Editing an antibody against Frankiaceae Cas2

The binder covered a patch of the target made up of a short helix, the glycine- and proline-containing loop that follows it, and neighbouring helices and strands rich in charged side chains. The target was the CRISPR-associated endonuclease Cas2 from Frankiaceae, and the binder was an antibody Fv. Every structure and outcome here was computed rather than measured, and may be mistaken.

Target sequence: MIVLVCYDIVSDHRREDVATLLSGYGPRVQLSVFECEVRSTDELRKLKAELRDRIDTLTDQIRIYPTTETTFSERHVIGARTVEERSDYWIVR

Starting binder: VH: DVQLQESGPSLVKPSQTLSLTCSVTGDSITRRMWSWIRKFPGNRLEYMGYVSFDGSTKYNPSLKSRISITRDTSKNQYYLDLNSVTTEDTATYYCANFAGQYWGQGTLVTVSA VL: DIVLTQSPATLSVTPGNSVSLSCRASQSVSTNLHWYQQKSHESPRLLIKFASTLESGIPSRFSGSGSGTDFTLSINSVETEDFGMYFCQQISISGNTFGGGTKLEIK

Predicted starting complex, target first:
């Protein structure tokens, strides 16, 4: 299933850590939004636990929206700009 | 049961474009992300890039000016085009899904005059 | 560019003994580190995903550990079918790369 993960994280270091984790599951589609491929409920459970360990639950928030094949395929994208052009995002270190 | 099969020429001349096809059965190509990986002589693997759910792509920066990954959802296939090849592009080319669960058998492409 | 350094390059082992293979990343990859086996004339086979999760159908003698930069693949009681190449792969914002591999061979 594809899971939409959105976050609002106060600390730059925690935000970078969360983005690094999520990048292993799928593309960053907006600055704080990832489309993640999660192959089972167990994999989703593991992802949630790892996200919880990387944030301050008093100041940060993560929203996770599971999708079905039908709901994901019906998504609409308005606008042509993508995240890939950010210099830090594409440049290899 | 998902299966991948590479097809294309085994010999390409320098400066030409290497073009490969990956045929996918057992799943729709719009439901996953799909990769090209190559293995050089000497057992070195290189990730070349992938095509995502909406057809957008990400490429290895070392290949960015030469590589194109496309798909045809009606044929359930995706493609690799690598322009301006040299003998250093001689490798076994694999298609695989992004998660690495399913791989084709690999196809050796030799670049030689 | 995140570099994955695998060590040792070659590991000789008698069947029945246990081994550990190292993969070190030049930068943190969190838990986005996967392990593959590749035998001669075969395609890579996914063994461990996300550092420590065993892929379905892989024998339980394989296990993975680590997070950040230091990762280990362990094989308890190596069997003759386990000989071959082992690769680590990372997926991060900075890209997608493979390690140089470890050859596991019979002693």
């Amino acid at each position: 299933m594809i899971v939409l993960v959105c976050y609002d994280i106060v600390s730059d270091h925690r935000r970078e850590d969360v983005a690094t984790l999520l990048s292993g599951y799928g593309p960053r589609v907006q600055l704080s939004v990832f489309e993640c491929e999660v192959r089972s409920t167990d994999e989703l459970r593991k992802l949630k636990a790892e996200l919880r360990d990387r944030i301050d639950t008093l100041t940060d928030q993560i929203r996770i929206y599971p999708t079905t094949e039908t709901t994901f395929s019906e998504r609409h994208v308005i606008g042509a700009r993508t995240v890939e052009e950010r210099s830090d995002y594409w440049i290899v270190r | 049961d998902v299966q991948l099969q590479e097809s294309g020429p085994s010999l390409v001349k320098p400066s030409q474009t290497l073009s490969l096809t990956c045929s996918v059965t057992g799943d729709s190509i719009t439901r996953r992300m799909w990769s090209w990986i190559r293995k050089f002589p000497g057992n070195r693997l290189e990730y070349m890039g992938y095509v995502s759910f909406d057809g957008s792509t990400k490429y290895n920066p070392s290949l960015k000016s030469r590589i194109s990954i496309t798909r045809d959802t009606s044929k359930n296939q995706y493609y690799l085009d690598l322009n301006s090849v040299t003998t250093e592009d001689t490798a076994t080319y694999y298609c695989a899904n992004f998660a690495g669960q399913y791989w084709g058998q690999g196809t050796l492409v030799t670049v030689s005059a | 560019d995140i570099v994955l350094t695998q060590s040792p390059a070659t590991l000789s082992v008698t069947p029945g003994n246990s081994v550990s293979l190292s993969c070190r990343a030049s930068q943190s990859v969190s838990t986005n580190l996967h392990w593959y086996q590749q035998k001669s004339h075969e395609s890579p086979r996914l063994l461990i995903k996300f550092a420590s999760t065993l892929e379905s159908g892989i024998p339980s003698r394989f296990s993975g550990s680590g997070s950040g930069t230091d990762f280990t693949l362990s094989i308890n009681s190596v069997e003759t079918e386990d000989f071959g190449m082992y690769f680590c792969q990372q997926i991060s914002i900075s890209g997608n790369t493979f390690g140089g591999g470890t050859k596991l061979e019979i002693k």

H: and L: mark the binder's heavy and light chains, each numbered sequentially, and residues without a prefix belong to the target. Each trial was built on and compared with the parent sequence, meaning the best design up to that point.

Trial 1. Following L:Phe50→Ile/L:Ile93→Gln/L:Ser94→Glu, the complex showed impaired predicted binding, and the edits were dropped. In CDR-L2, isoleucine still touched Tyr25 but lost the backbone hydrogen bond that L:Phe50 had made to Lys46. In CDR-L3, L:Gln93 kept contact with Ala19 and traded the packing and backbone bond at Ser23 for hydrogen bonds to Glu16 and Arg28, while L:Glu94 only grazed Trp90. The new polar contacts did not secure a gain, though no single edit could be blamed.

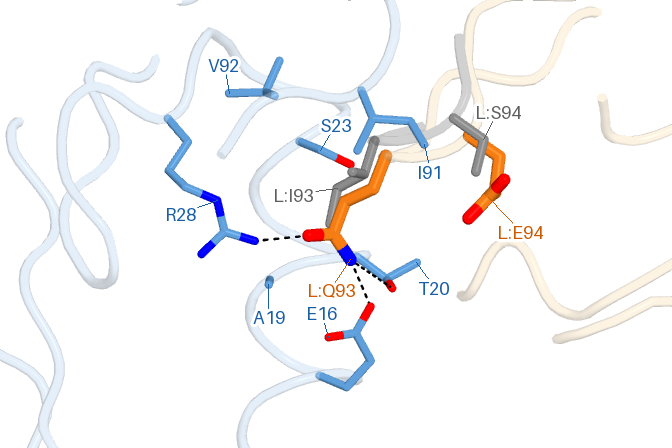
L:Ile93→Gln/L:Ser94→Glu near Glu16, Ala19, Ser23 and Arg28, with old side chains gray, new ones orange and target residues blue. Only one of the repeated predictions is pictured each time, with dashes for its possible hydrogen bonds; the text follows the consensus of the predictions, so the two can differ.

Trial 2. When the binder carried L:Thr53→Glu, its predicted affinity fell, so the threonine stayed. This CDR-L2 residue had hydrogen-bonded to Lys46. Glutamate might seem a natural partner for lysine, but it merely lay against it without forming a salt bridge, and the backbone bond from L:Phe50 to Lys46 disappeared too. The short hydroxyl side chain probably suited the spacing better.

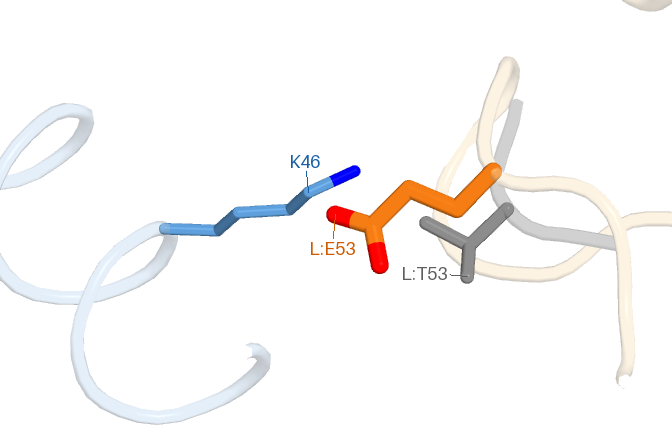
L:Thr53→Glu beside Lys46.

Trial 3. Given L:Phe50→Leu, the variant was expected to fall short of the parent sequence, and it was set aside. Phenylalanine had rested against Tyr25, whereas the leucine variant could not be placed reliably on the target. Together with the isoleucine in trial 1, this suggested that the site favored a flat aromatic ring over a branched hydrophobic group.

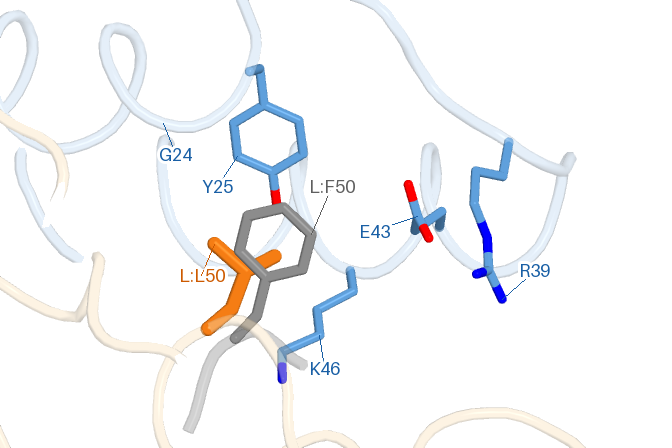
L:Phe50→Leu with Gly24, Tyr25 and Lys46.

Trial 4. For the H:Phe53→Lys/H:Gln101→Glu/L:Ser30→Asn variant, modelled binding was far worse, and none of the edits was kept. In the parent sequence, H:Phe53 in CDR-H2 packed against Ile2 and Phe72, H:Gln101 in CDR-H3 hydrogen-bonded to Arg39, and L:Ser30 in CDR-L1 hydrogen-bonded to Arg54. No dependable pose emerged for the variant. A charge next to two hydrophobic residues was a plausible cost, but three contact sites had changed at once.

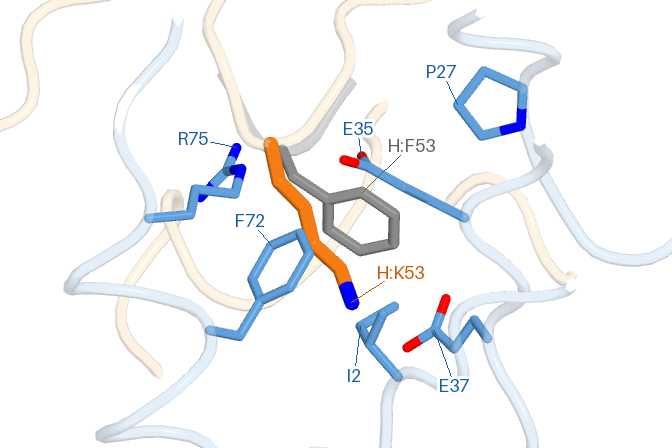
H:Phe53→Lys with Ile2, Pro27, Glu35 and Phe72.

Trial 5. Following H:Ser56→Asn/L:Gln27→Phe/L:Thr31→Ile, the complex showed improved predicted binding, and this variant became the parent sequence. In CDR-L1, isoleucine gave up the threonine's hydrogen bond to Glu50 but still packed against that residue and now reached Leu21. H:Asn56 in CDR-H2 only brushed Thr82, and L:Phe27, like the glutamine before it, made no lasting contact. The gain came even though H:Asp54 moved close to the like-charged Glu35. Hydrophobic contact with Leu21 was the most visible explanation, although that edit was never tested alone.

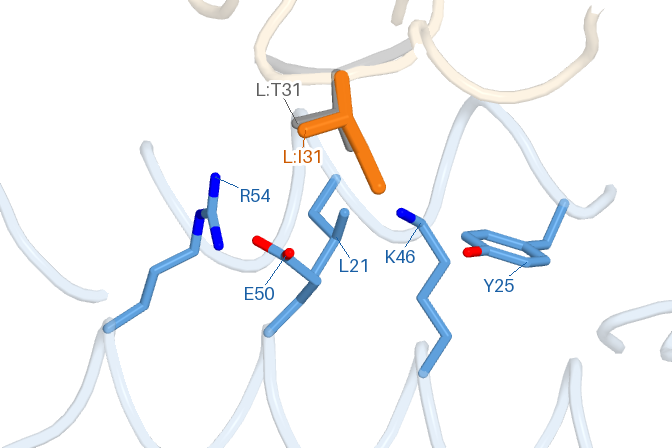
L:Thr31→Ile with Leu21, Tyr25 and Glu50.

Trial 6. With H:Phe98→Val in the binder, predicted affinity fell sharply, and the edit was rejected. This CDR-H3 phenylalanine had only skimmed the stretch from Ser23 to Gly26, yet valine left the complex without a trustworthy pose. Such light contact did not explain so large a loss. The ring may have filled space or supported the binder's own loops.

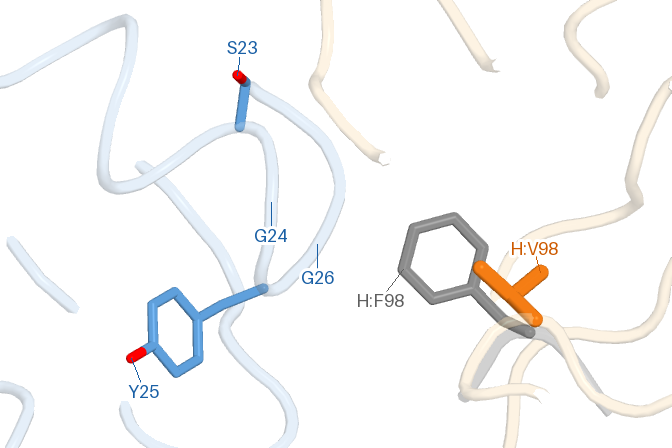
H:Phe98→Val, laid onto the parent sequence's pose, with Ser23, Gly24, Tyr25 and Gly26.

Trial 7. Given H:Tyr50→Phe, the variant was expected to roughly equal the parent sequence, which was retained. The CDR-H2 tyrosine had made glancing contact with Pro27, and phenylalanine made no persistent contact at all. The hydroxyl group therefore appeared to contribute little.

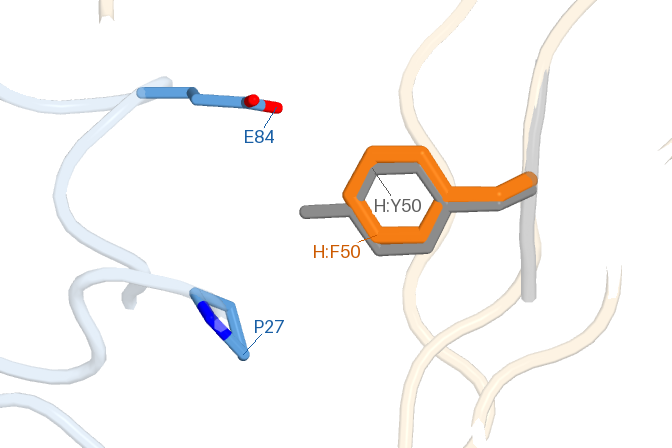
H:Tyr50→Phe near Pro27 and Glu84.

Trial 8. For the H:Met33→Ala variant, computed binding was much worse, so methionine remained. From CDR-H1 it had packed against Gly26 and Pro27, and with alanine the binder's placement became uncertain. Glycine leaves the backbone exposed and proline offers a nonpolar ring, a surface that a long, flexible side chain can cover. A lone methyl group probably could not reach it.

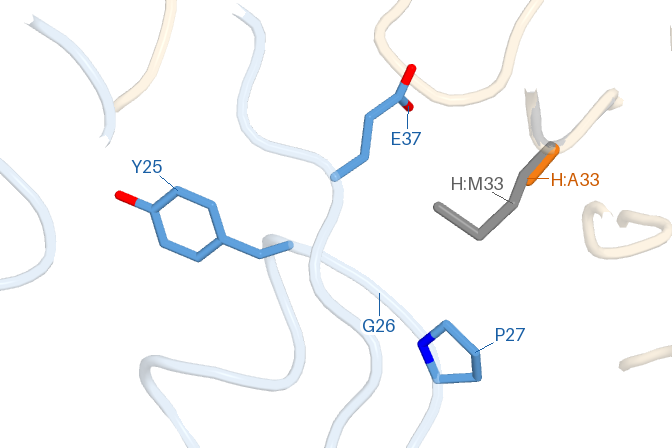
H:Met33→Ala, overlaid on the parent sequence's pose, with Gly26 and Pro27.

Trial 9. Following H:Arg32→Asp, the complex showed severely impaired predicted binding, and the edit was discarded. The CDR-H1 arginine had formed a salt bridge with Glu37, and the variant yielded no reliable pose. Aspartate is both shorter and opposite in charge, so it probably removed that attraction and may have added repulsion.

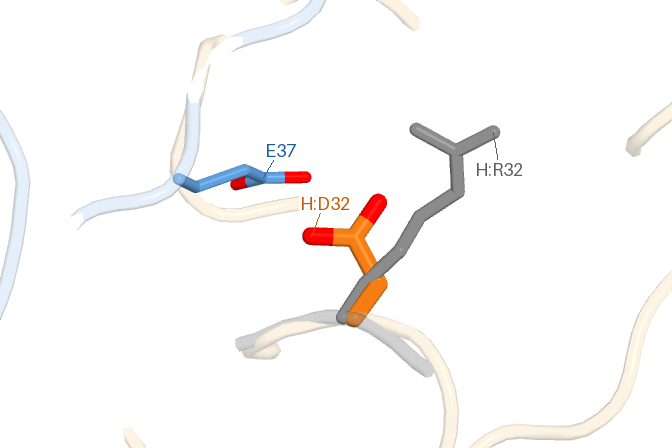
H:Arg32→Asp, laid onto the parent sequence's pose, with Glu37.

Trial 10. When the binder carried H:Met33→Asp, its predicted affinity dropped steeply, and methionine again stayed. As with alanine, no convincing pose was found. Aspartate would put a short, charged group where methionine had covered Gly26 and Pro27, with no positive partner on either residue. Both replacements pointed to a need for nonpolar reach.

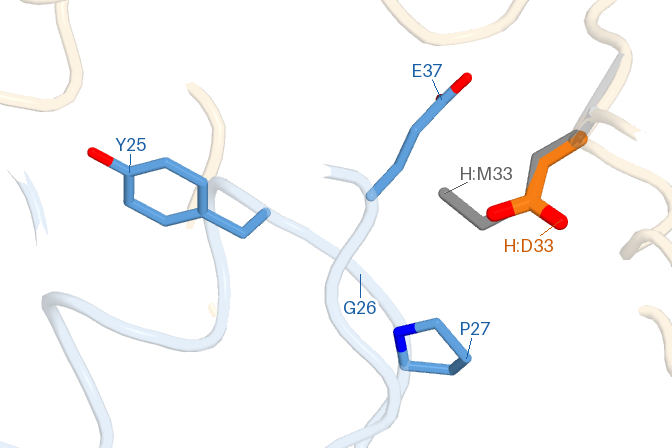
H:Met33→Asp, overlaid on the parent sequence's pose, with Gly26, Pro27 and Glu37.

Trial 11. Given L:Ile93→Val, the variant was expected to bind about as well as the parent sequence, and it was not adopted. Valine preserved the backbone hydrogen bond to Ser23 and added packing against Ser23 and Val92. Those extra contacts brought no clear benefit, and the two similarly branched residues seemed interchangeable here.

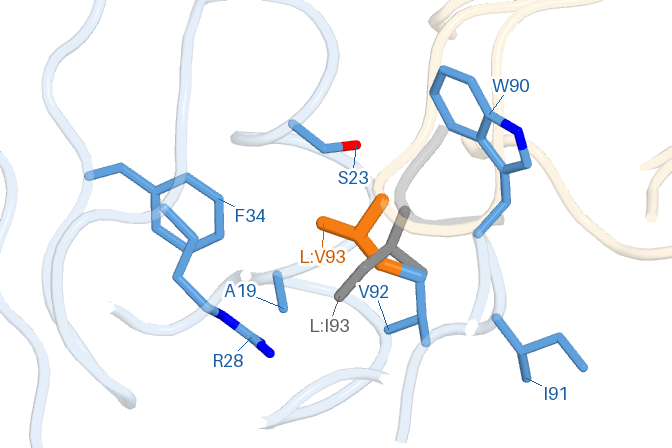
L:Ile93→Val with Ala19, Ser23 and Val92.

Trial 12. For the L:Ile93→Pro variant, modelled binding was better, making it the new parent sequence. Proline lost the backbone hydrogen bond to Ser23 and instead packed against both Thr20 and Ser23 on the target helix. Elsewhere, a hydrogen bond from L:Ser52 to Lys46 also lapsed. Because proline's ring restricts the backbone, it may have held CDR-L3 in a shape that fitted the helix well enough to outweigh both losses.

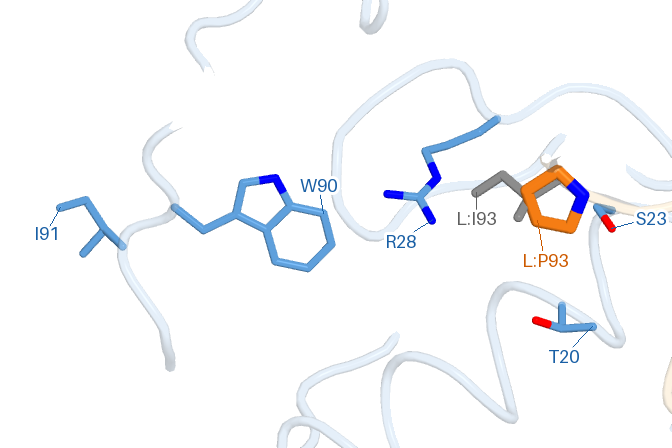
L:Ile93→Pro with Thr20 and Ser23.

Trial 13. Following L:Ser92→His, the complex showed improved predicted binding, and the edit was carried forward. In CDR-L3, serine had just grazed Ser23, while the larger histidine lightly touched both Thr20 and Ser23. The hydrogen bond between L:Ser52 and Lys46 also returned. Histidine may have helped the light chain settle, but its own slight contacts did not fully account for the gain.

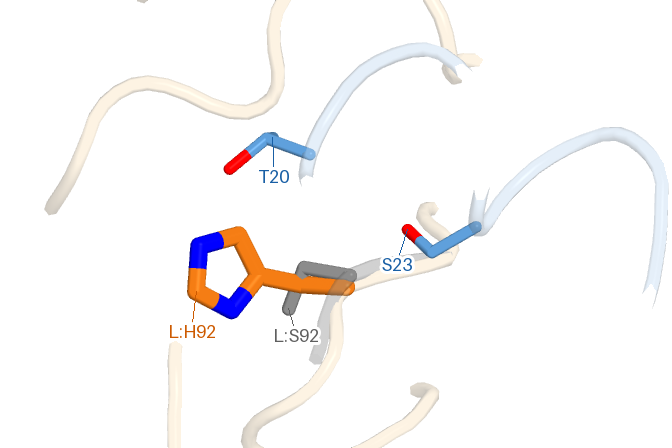
L:Ser92→His with Thr20 and Ser23.

Trial 14. With H:Phe53→Glu in the binder, predicted affinity fell a long way, and the phenylalanine was kept. In the parent sequence its ring packed against Ile2, Pro27, Glu35 and Phe72. Glutamate held on to Phe72 alone, the binder shifted, and H:Ser52 lost its packing against Pro27. This mostly hydrophobic site, bordered by an acid, appeared ill suited to a carboxylate. The lysine in trial 4 was also consistent with a preference for an uncharged ring.

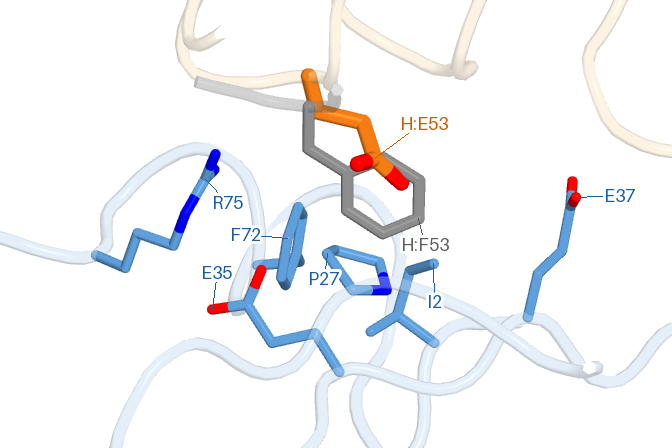
H:Phe53→Glu with Ile2, Pro27, Glu35 and Phe72.

Trial 15. Given L:Pro93→Ala, the variant was expected to bind less well than the parent sequence, so proline remained. Alanine lost contact with Thr20 and only brushed Ser23. Since isoleucine and valine had also trailed proline, the advantage probably came from the ring's shape and stiffness rather than from being merely small or nonpolar.

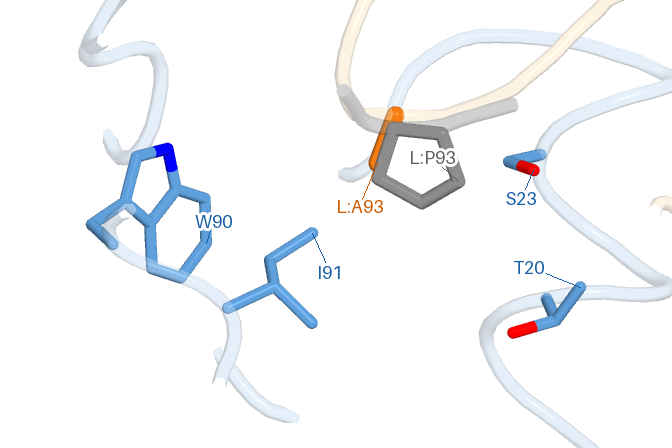
L:Pro93→Ala with Thr20 and Ser23.

Trial 16. For the H:Lys58→Glu variant, computed binding was about the same, and the parent sequence stood. The CDR-H2 lysine had made only marginal contact with Glu84, and glutamate made no stable contact. Nearby, H:Asp54 gained a salt bridge to Arg75 but also approached Glu35, effects that may have cancelled. Reversing a charge at the rim mattered far less than it had at H:Arg32, which held a salt bridge.

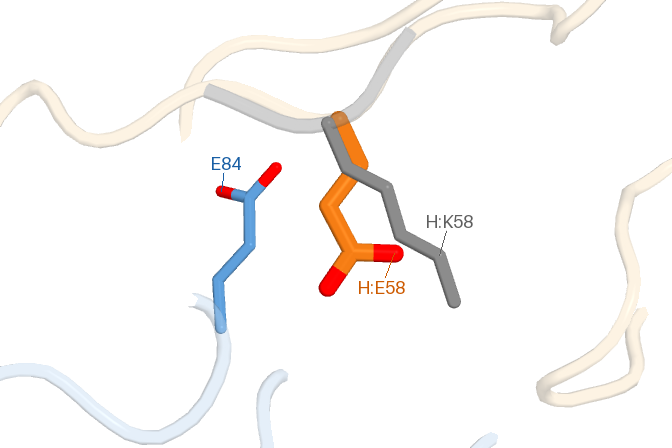
H:Lys58→Glu near Glu84.

The best design overall came from trial 13 and carried H:Ser56→Asn/L:Gln27→Phe/L:Thr31→Ile/L:Ser92→His/L:Ile93→Pro. It was predicted to bind far better than the starting binder, and its interface was modelled with confidence.

Final binder: VH: DVQLQESGPSLVKPSQTLSLTCSVTGDSITRRMWSWIRKFPGNRLEYMGYVSFDGNTKYNPSLKSRISITRDTSKNQYYLDLNSVTTEDTATYYCANFAGQYWGQGTLVTVSA VL: DIVLTQSPATLSVTPGNSVSLSCRASFSVSINLHWYQQKSHESPRLLIKFASTLESGIPSRFSGSGSGTDFTLSINSVETEDFGMYFCQQIHPSGNTFGGGTKLEIK

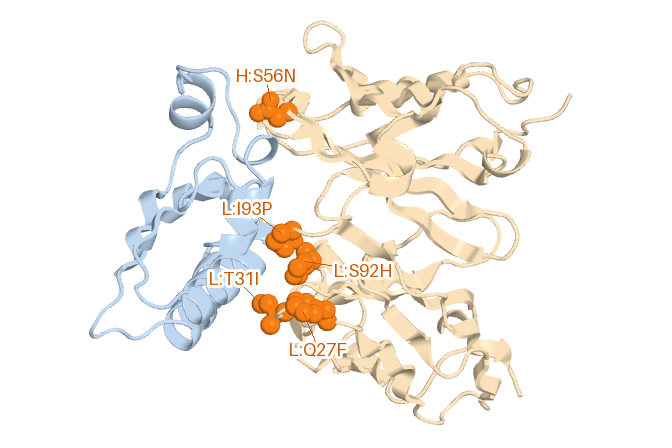
The whole final complex, with the target pale blue, the binder pale orange and side chains that differ from the start shown as orange spheres.

On the heavy chain, the predictions favored a long nonpolar side chain at H:Met33 over Gly26 and Pro27, an aromatic ring at H:Phe53 against Ile2 and Phe72, a positive charge at H:Arg32 for Glu37, and a bulky ring at H:Phe98. On the light chain, they favored L:Phe50 against Tyr25, the short hydroxyl side chain of L:Thr53 at Lys46, and L:His92 with L:Pro93 along Thr20 and Ser23. L:Ile31 against Leu21 was also favored, though only as part of a group of edits.

The final model also held salt bridges from H:Arg31 to Glu69 and L:Lys49 to Glu43, and hydrogen bonds from H:Gln101 to Arg39, L:Ser30 to Arg54, L:Ser52 to Lys46 and L:Asn32 to the backbone of Thr20 and Leu21. None of these binder residues was edited alone. H:Tyr50 and H:Lys58 tolerated the one replacement tried at each. The predictions argued against shrinking the central hydrophobic side chains, putting charges in their place, reversing the charge facing Glu37, or giving up an existing hydrogen bond on the assumption that opposite charges would pair.